# Mutating a Minibinder Against a YkgJ Family Cysteine Cluster Protein

The target is a YkgJ family cysteine cluster protein from Spirochaetota, possibly a single domain of it.

Target sequence: MRKASFPLSMKKEVLMRCFYEKGLAFTCVQGCNYCCSCEPGYVFLSQEDLEKLCAFTSMQEDQFIRTYCRLVNMGAFHMVSLLERENYDCIFLTKQGCSVYNARPRQCRTYPFWRSVMENEESWEAEKASCPGIGKGKVYSKAEIDEILRQQTGQEPIIRL

Starting binder sequence: QERRRRKREIERKLQPLFRRFRRRLIRIKDFFDTLKRQNPDPGNQAQYDRAERRLLDEAVEQFLERWREIQEQ

The two are predicted to dock like this:
């Protein structure tokens, strides 16, 4: 009979509760271009990402890479990233937003639900400085968030030698 | 005073630079953390660690250069 104190299994469950158990609010704010502008960094493509972008733009893969991508030198190999404009905007950023929004690479599609952002409540709150949509709009349940995090596995980046 | 006003102006210019730099670092770290998790072989781990370091070093170098430019205004 468990009495007077919490069972060990219950204490473990309480200690292992995640900060997003009740869900987190997020929306891609209309008109926002923060993630696509001013040093968006690298958008490394998987083969699936490339195929979806090529289908969306009606382009062959080699043509797409030559037109919209750059090879990023990793020393022993290269990876394929989307191009940046001279002002560091993503090549697909327009006045109306991302021109390939419905075919966004997984990296863009899953933001802000990345493992580093989701490490703890402090990392989530800190990401508000980079994304005005964090804390607003649709409430994503814990189950929805866990599924987005799970989807980040199994897709390998394109590697070129 | 002029020095205090100039210091506030410099800080105002540095805030967006620091936010963008932080986001760039997070993107690099998340990408390679995922890649290394998916590829546990030690040879791949070492290659990915070197690649990650290369990109992080580049990001820091670019940030420091821009930081110096703002400080010298």
């Amino acid at each position: 009979m468990r009495k007077a104190s919490f069972p060990l299994s219950m204490k473990k469950e309480v200690l292992m509760r995640c900060f997003y158990e009740k869900g987190l609010a997020f929306t891609c704010v209309q008109g926002c271009n923060y993630c696509c502008s001013c040093e968006p960094g690298y958008v490394f493509l998987s083969q699936e990402d490339l195929e979806k972008l090529c289908a969306f733009t009606s382009m062959q893969e080699d043509q797409f890479i030559r037109t919209y991508c750059r090879l990023v030198n990793m020393g022993a190999f290269h990876m394929v990233s989307l191009l940046e404009r001279e002002n560091y905007d993503c090549i697909f950023l327009t006045k109306q937003g991302c021109s390939v929004y419905n075919a966004r690479p997984r990296q863009c599609r899953t933001y802000p639900f990345w493992r580093s952002v989701m490490e703890n409540e402090e990392s989530w709150e800190a990401e508000k400085a980079s994304c005005p949509g964090i804390g607003k709009g649709k409430v994503y349940s814990k189950a929805e968030i866990d599924e987005i995090l799970r989807q980040q596995t199994g897709q390998e980046p394109i590697i070129r030698l | 005073q002029e020095r205090r006003r100039r210091k506030r102006e410099i800080e105002r210019k540095l805030q967006p630079l620091f936010r963008r730099f932080r986001r760039r670092l997070i993107r690099i770290k998340d990408f390679f953390d995922t890649l290394k998790r998916q590829n546990p072989d030690p040879g791949n781990q070492a290659q990915y660690d070197r690649a990650e370091r290369r990109l992080l070093d580049e990001a820091v170098e670019q940030f420091l250069e821009r930081w110096r430019e703002i400080q010298e205004q």

All structures and effects on binding described here are computational predictions, not laboratory measurements.

## Phe31His

Against the starting design, the initial reference, Phe31His ranks far lower. Phe31, on the binder's first helix, rests against the target's Phe44, Met79 and Pro157. With histidine there, the binder can no longer be placed reliably. The smaller, more polar ring may supply too little hydrophobic contact in this sequence context, and the mutation is set aside.

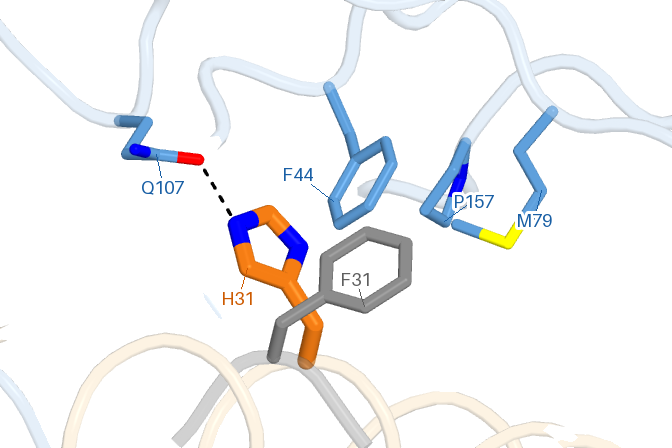
Phe31His beside target Phe44, Met79 and Pro157, with the old side chain in gray, the new one in orange and target residues in blue. Only one of the repeated predictions is pictured each time, with dashes for its possible hydrogen bonds; some don't hold up in repeat predictions, and the text doesn't count them.

## Asp30Asn

Asp30Asn is predicted to boost binding and becomes the reference. On the first helix, Asp30 lies against target Trp114 and hydrogen-bonds to Ser116. Asparagine keeps the tryptophan contact but bonds to the backbone of target Arg115 instead, while binder Gln38 gains hydrogen bonds to target Gln155 and Glu156. A neutral amide is probably easier than a carboxylate to withdraw from water beside an aromatic ring.

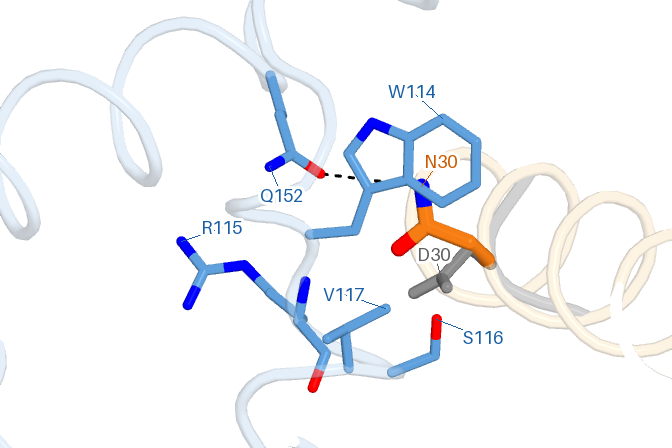
Asp30Asn with target Trp114, Arg115 and Ser116.

## Thr34Asn

Predicted affinity is higher with Thr34Asn, which is carried forward alongside Asn30. One helical turn beyond position 30, the threonine only grazes target Gln152. Asparagine hydrogen-bonds to that glutamine and contacts both it and target Thr153. Its polar group extends farther from the backbone, which seems to outweigh the loss of the bond from binder Gln38 to target Glu156.

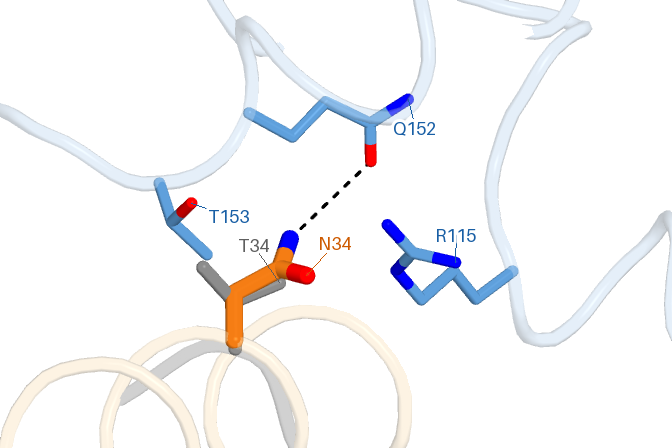
Thr34Asn with target Gln152 and Thr153.

## Gln38Glu

Gln38Glu ranks about level with the reference and is not adopted. Near the end of the first helix, Gln38 touches target Thr153 and hydrogen-bonds to the backbone of Gly154 and Gln155. Glutamate keeps the Thr153 and Gly154 interactions, loses the Gln155 bond and brings a negative charge near target Glu156. These apparent liabilities carry no clear cost in this background.

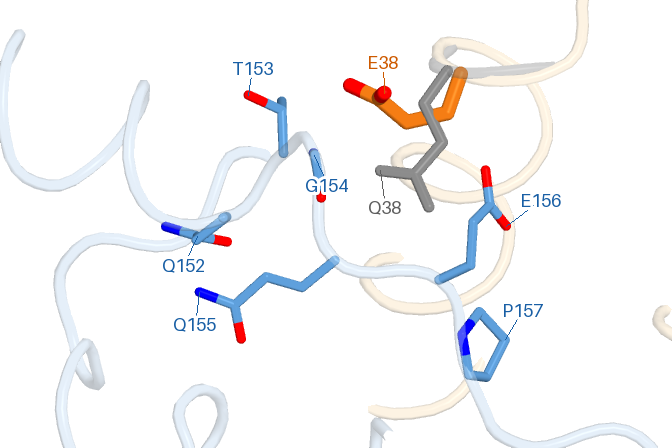
Gln38Glu beside the target segment from Gln152 to Pro157.

## Arg24Trp

Arg24Trp is predicted to be severely damaging, so the arginine stays. From the first helix, Arg24 forms a salt bridge with target Glu39 and a hydrogen bond with Tyr42. Tryptophan makes neither and merely lies against target Gly41. A bulky neutral ring appears to be a poor substitute for a flexible cation beside this acidic loop.

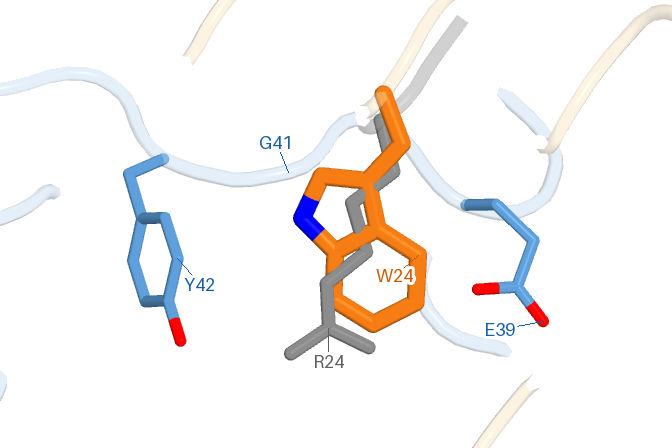
Arg24Trp with target Glu39, Gly41 and Tyr42.

## Gln47Phe

The Gln47Phe variant ranks worse and is dropped. Gln47, on the binder's second helix, contacts target Phe77. Phenylalanine keeps that contact and adds target Ala76, but binder Tyr48 loses Phe77 and binder Arg24 loses its close fit against target Glu39. The new ring may displace a useful neighbor more than it enlarges the interface.

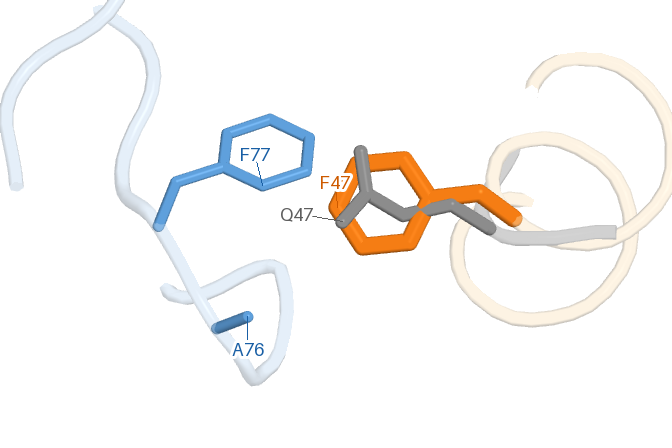
Gln47Phe with target Ala76 and Phe77.

## Leu55Met

With Leu55Met, predicted affinity is lower, and leucine is retained. Both side chains reach from the second helix to target Tyr42, Phe44 and Met74. The losses lie elsewhere, including the contact of binder Ile28 with target Tyr42 and the bond from binder Gln38 to target Gly154. Branched leucine may brace the interface better than flexible methionine, although the local contacts cannot distinguish them.

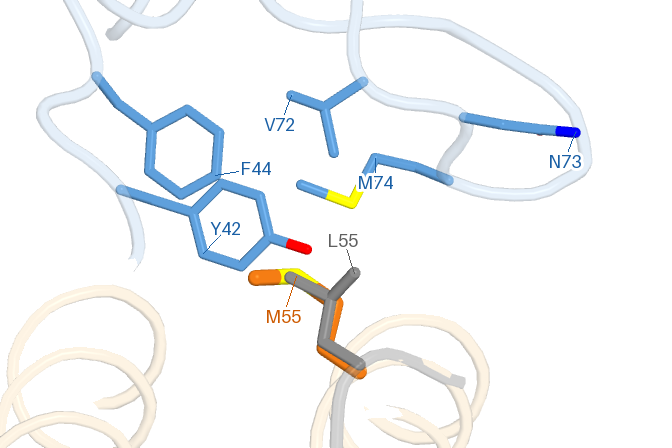
Leu55Met among target Tyr42, Phe44 and Met74.

## Arg19Met + Phe32Tyr

Together, Arg19Met + Phe32Tyr rank much lower, and neither is kept. On the reference's first helix, Arg19 only brushes target Ala129, while Phe32 rests against target Met74. The variant yields no dependable binding geometry. A tyrosine hydroxyl could be unwelcome beside the nonpolar methionine, but the two mutations cannot be judged separately.

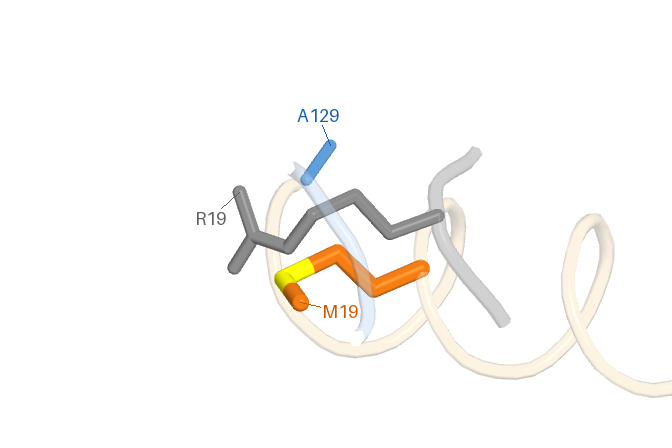
Arg19Met, one mutation of the pair, with target Ala129.

## Arg19Ile + Ile28Val

Arg19Ile + Ile28Val is predicted to be tolerated, with no gain, so the reference stands. Ile19 makes fuller contact with target Ala129 than arginine does, and the shorter Val28 still reaches target Tyr42. Binder Arg23 picks up target Ser130 as binder Leu55 loses target Phe44. Either both first-helix positions are permissive or their effects cancel.

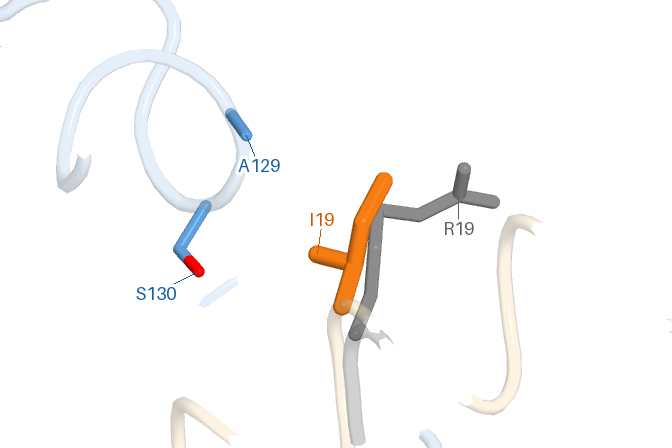
Arg19Ile, one mutation of the pair, with target Ala129 and Ser130.

## Arg23Asn + Asn30Ile

Predicted binding falls steeply with Arg23Asn + Asn30Ile, and the pair is discarded. In the reference, Arg23 reaches from the first helix to hydrogen-bond with the backbone of target Tyr34 and Ser37, and Asn30 lies against target Trp114. The variant's placement is too uncertain for contacts to be read. Asparagine may be too short to replace the arginine, or isoleucine may fit badly at position 30.

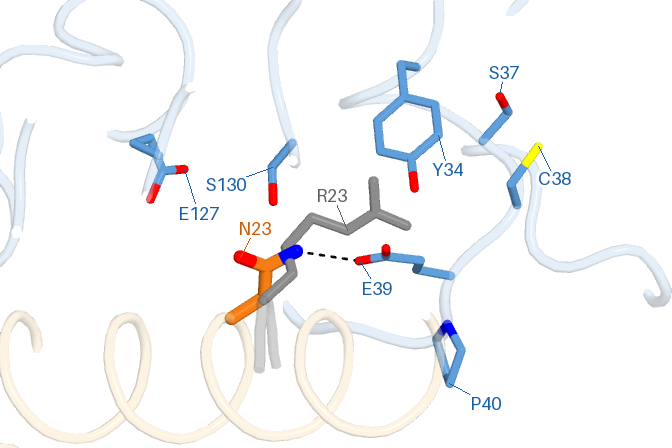
Arg23Asn, one mutation of the pair, with target Tyr34, Ser37 and nearby residues.

## Arg22Met

Arg22Met ranks far worse, leaving the reference unchanged. Arg22, on the first helix, lies along target Ala126 and forms a salt bridge with Glu127. Methionine has no persistent contact with the target at all. It offers a long side chain without a charge, which suggests that the ion pair is what holds this position against the target's helix.

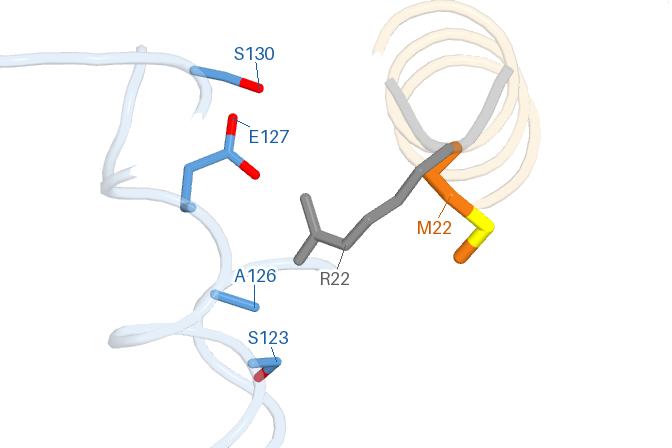
Arg22Met with target Ser123, Ala126 and Glu127.

## Ile26Leu + Phe31His

The combination Ile26Leu + Phe31His ranks higher and becomes the reference, retaining Asn30 and Asn34. On the first helix, Ile26 contacts target Trp114, whereas Leu26 sits against Ser116 and hydrogen-bonds to it through the binder backbone. His31 keeps target Phe44 and Met79 but gives up Pro157.

Several binder arginines also gain interactions with the target: Arg20 forms a salt bridge with Glu39, Arg22 bonds to the Ser123 backbone, and Arg23 meets Pro40. The helix may be seated slightly differently.

Phe31His alone is strongly unfavorable in the starting design, so its effect appears to depend on context. Leu26, the two asparagines or all three could make it acceptable, and neither new mutation can be credited individually.

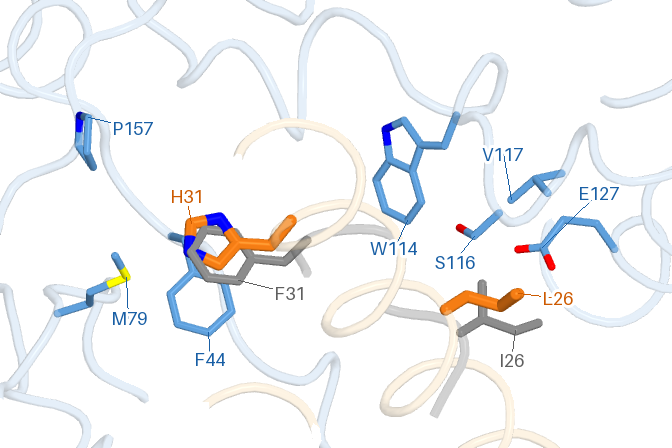
Ile26Leu + Phe31His with target Phe44, Met79, Trp114, Ser116 and Pro157.

## Phe32Lys

Phe32Lys is predicted to diminish binding sharply and is rejected. The reference's Phe32 covers target Met74, and the lysine variant has no trustworthy docked arrangement. A charged side chain probably suits this nonpolar contact poorly. The earlier pair containing Phe32Tyr is consistent with a dislike of polarity here, though it does not establish one.

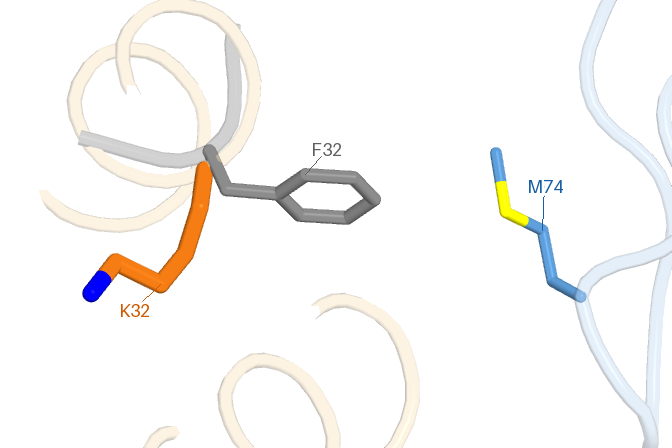
Phe32Lys, with the variant laid onto the earlier design's pose, beside target Met74.

## Asn30Asp

Restoring the original residue through Asn30Asp ranks much worse, so asparagine remains. Aspartate exchanges the contact with target Trp114 for renewed hydrogen bonds to Ser116, but binder Arg20 and Arg24 both lose their salt bridges with target Glu39. The neutral amide is thus favored in both backgrounds tested. Extra local hydrogen bonds apparently cannot pay for the charge and the accompanying rearrangement.

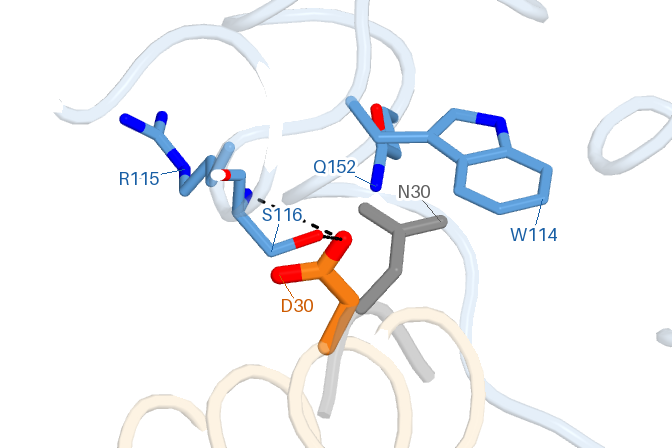
Asn30Asp with target Trp114, Arg115 and Ser116.

## Arg24Pro + Gln47Leu

Arg24Pro + Gln47Leu ranks below the reference and is not carried forward. Pro24 touches target Cys38, Glu39 and Pro40 but cannot form the salt bridge to Glu39, and binder Arg20 loses its own as well. Leu47 contacts target Phe77, as glutamine does. The missing ion pairs and proline's tendency to disturb helices are plausible causes, but leucine's share is unknown.

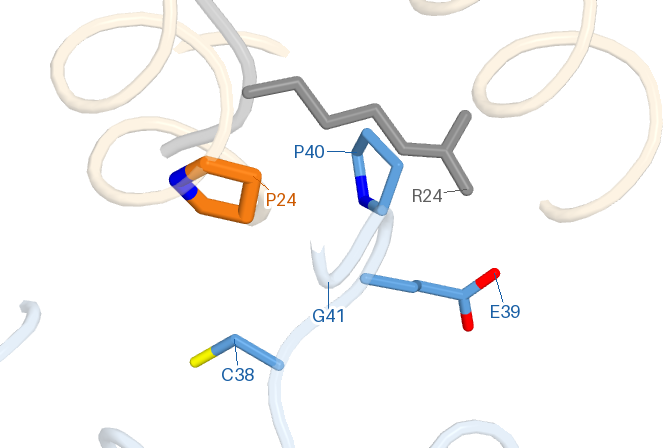
Arg24Pro, one mutation of the pair, with target Cys38, Glu39 and Pro40.

## Arg24Pro + Arg37Leu

Predicted affinity is lower for Arg24Pro + Arg37Leu, and the reference is kept. Late in the first helix, Arg37 sits close to the like-charged target Arg115. Leucine removes that repulsion, keeps the contact and adds target Thr153. Pro24 again forfeits the salt bridge to target Glu39, which now pairs with binder Arg23 and Arg27. Any benefit from leucine may be masked by the proline.

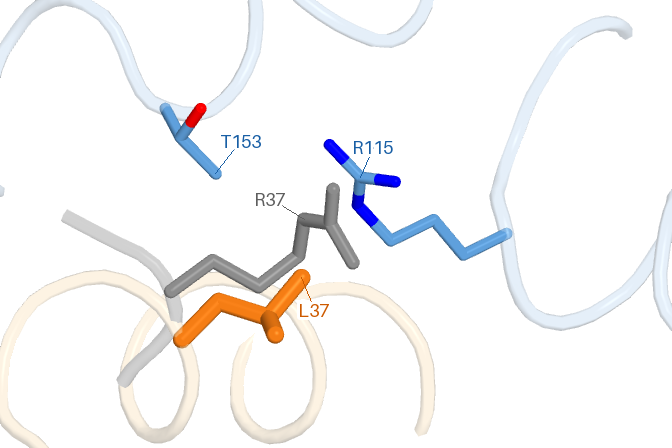
Arg37Leu, one mutation of the pair, with target Arg115 and Thr153.

## Arg24Pro + Arg53Glu

Arg24Pro + Arg53Glu is predicted to be highly damaging, and both mutations are dropped. Pro24 lies against target Glu39 and Pro40 with no salt bridge, and binder Arg20 loses its hold on Glu39, although binder Arg23 pairs with it. Position 53, on the second helix, has no lasting target contact as either residue. The contacts do not explain why this pair fares worse than the other proline variants.

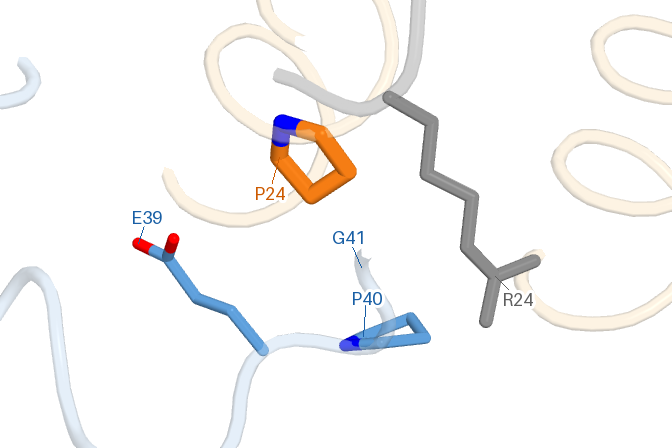
Arg24Pro, one mutation of the pair, with target Glu39, Pro40 and Gly41.

## Gln38Glu with Leu26 and His31 Present

In this background Gln38Glu ranks far lower, and glutamine stays. As before, glutamate loses the bond to the target's Gln155 backbone and approaches Glu156. This time binder Arg20 also loses its salt bridge with target Glu39, and binder Arg27 its bond to target Gly41. Since the local changes resemble those of the earlier, neutral result, the penalty may arise from how the whole helix adjusts.

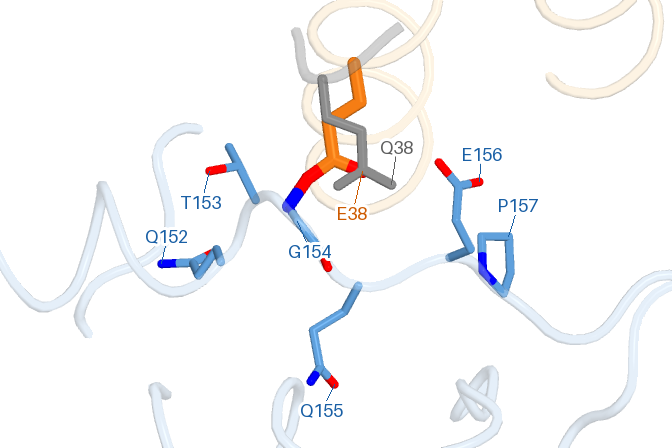
Gln38Glu with target Thr153, Gly154, Gln155 and Glu156.

## Arg27His

A large drop in predicted affinity follows Arg27His, which is not adopted. From the first helix, Arg27 hydrogen-bonds to the backbone of target Cys35, Pro40, Gly41 and Tyr42, and lies against Trp114. Histidine preserves only the Tyr42 bond and the Trp114 contact, and binder Arg24 loses its salt bridge with target Glu39. The short imidazole probably lacks the reach and hydrogen-bond donors needed to engage the whole loop.

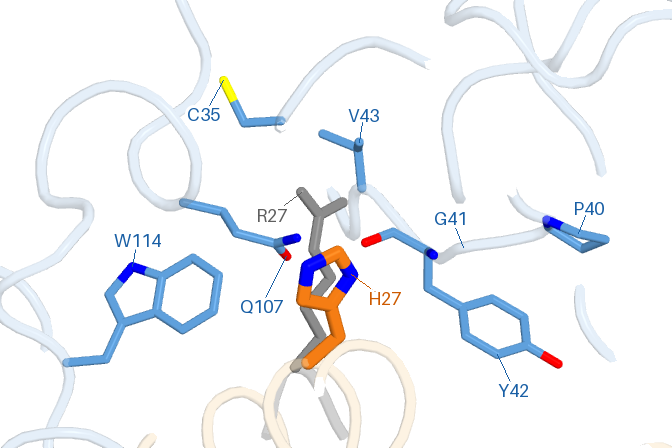
Arg27His with target Cys35, Pro40, Gly41, Tyr42 and Trp114.

## The Best Design and What the Target Favors

The best design carries Ile26Leu + Asp30Asn + Phe31His + Thr34Asn. It ranks far higher than the starting design, and its interface is predicted with confidence.

Final binder sequence: QERRRRKREIERKLQPLFRRFRRRLLRIKNHFDNLKRQNPDPGNQAQYDRAERRLLDEAVEQFLERWREIQEQ

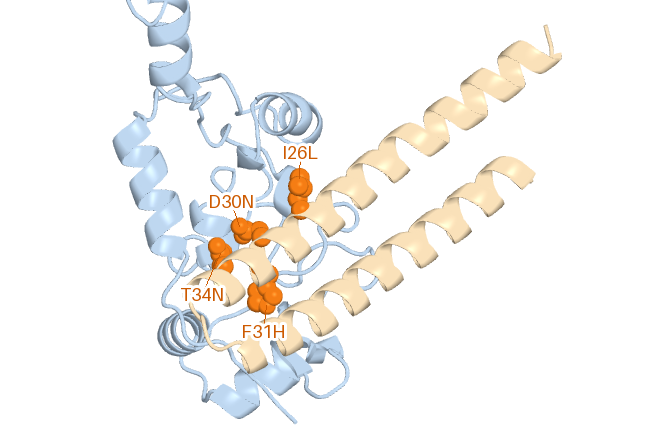
The whole final complex, with the target in pale blue, the binder in pale orange and side chains that differ from the start as orange spheres.

The predictions favor a first helix that presents arginines to the target's acidic residues and exposed backbone. Binder Arg22 pairs with target Glu127, Arg24 pairs with target Glu39, and Arg27 binds the backbone around target Pro40. Each replacement tested alone at these positions is strongly unfavorable. Binder Arg20 and Arg23 join the same network, though their individual contributions are not isolated.

Farther along that helix, neutral amides are preferred: Asn30 beside target Trp114, Asn34 at target Gln152, and Gln38 along the backbone of target Gly154 and Gln155. The nonpolar surface around target Met74 is best served, among the residues tried, by binder Phe32 and Leu55. His31 against target Phe44 and Met79 is supported only in the company of Leu26 and the two asparagines.

The predictions argue against a negative charge at binder position 30 or, in the best design, at 38. They also disfavor lysine at 32, phenylalanine at 47, methionine at 55 and every combination tried with proline at 24. Additional contacts at a mutated site bring no predicted gain in these variants when the salt bridges to target Glu39 are sacrificed for them.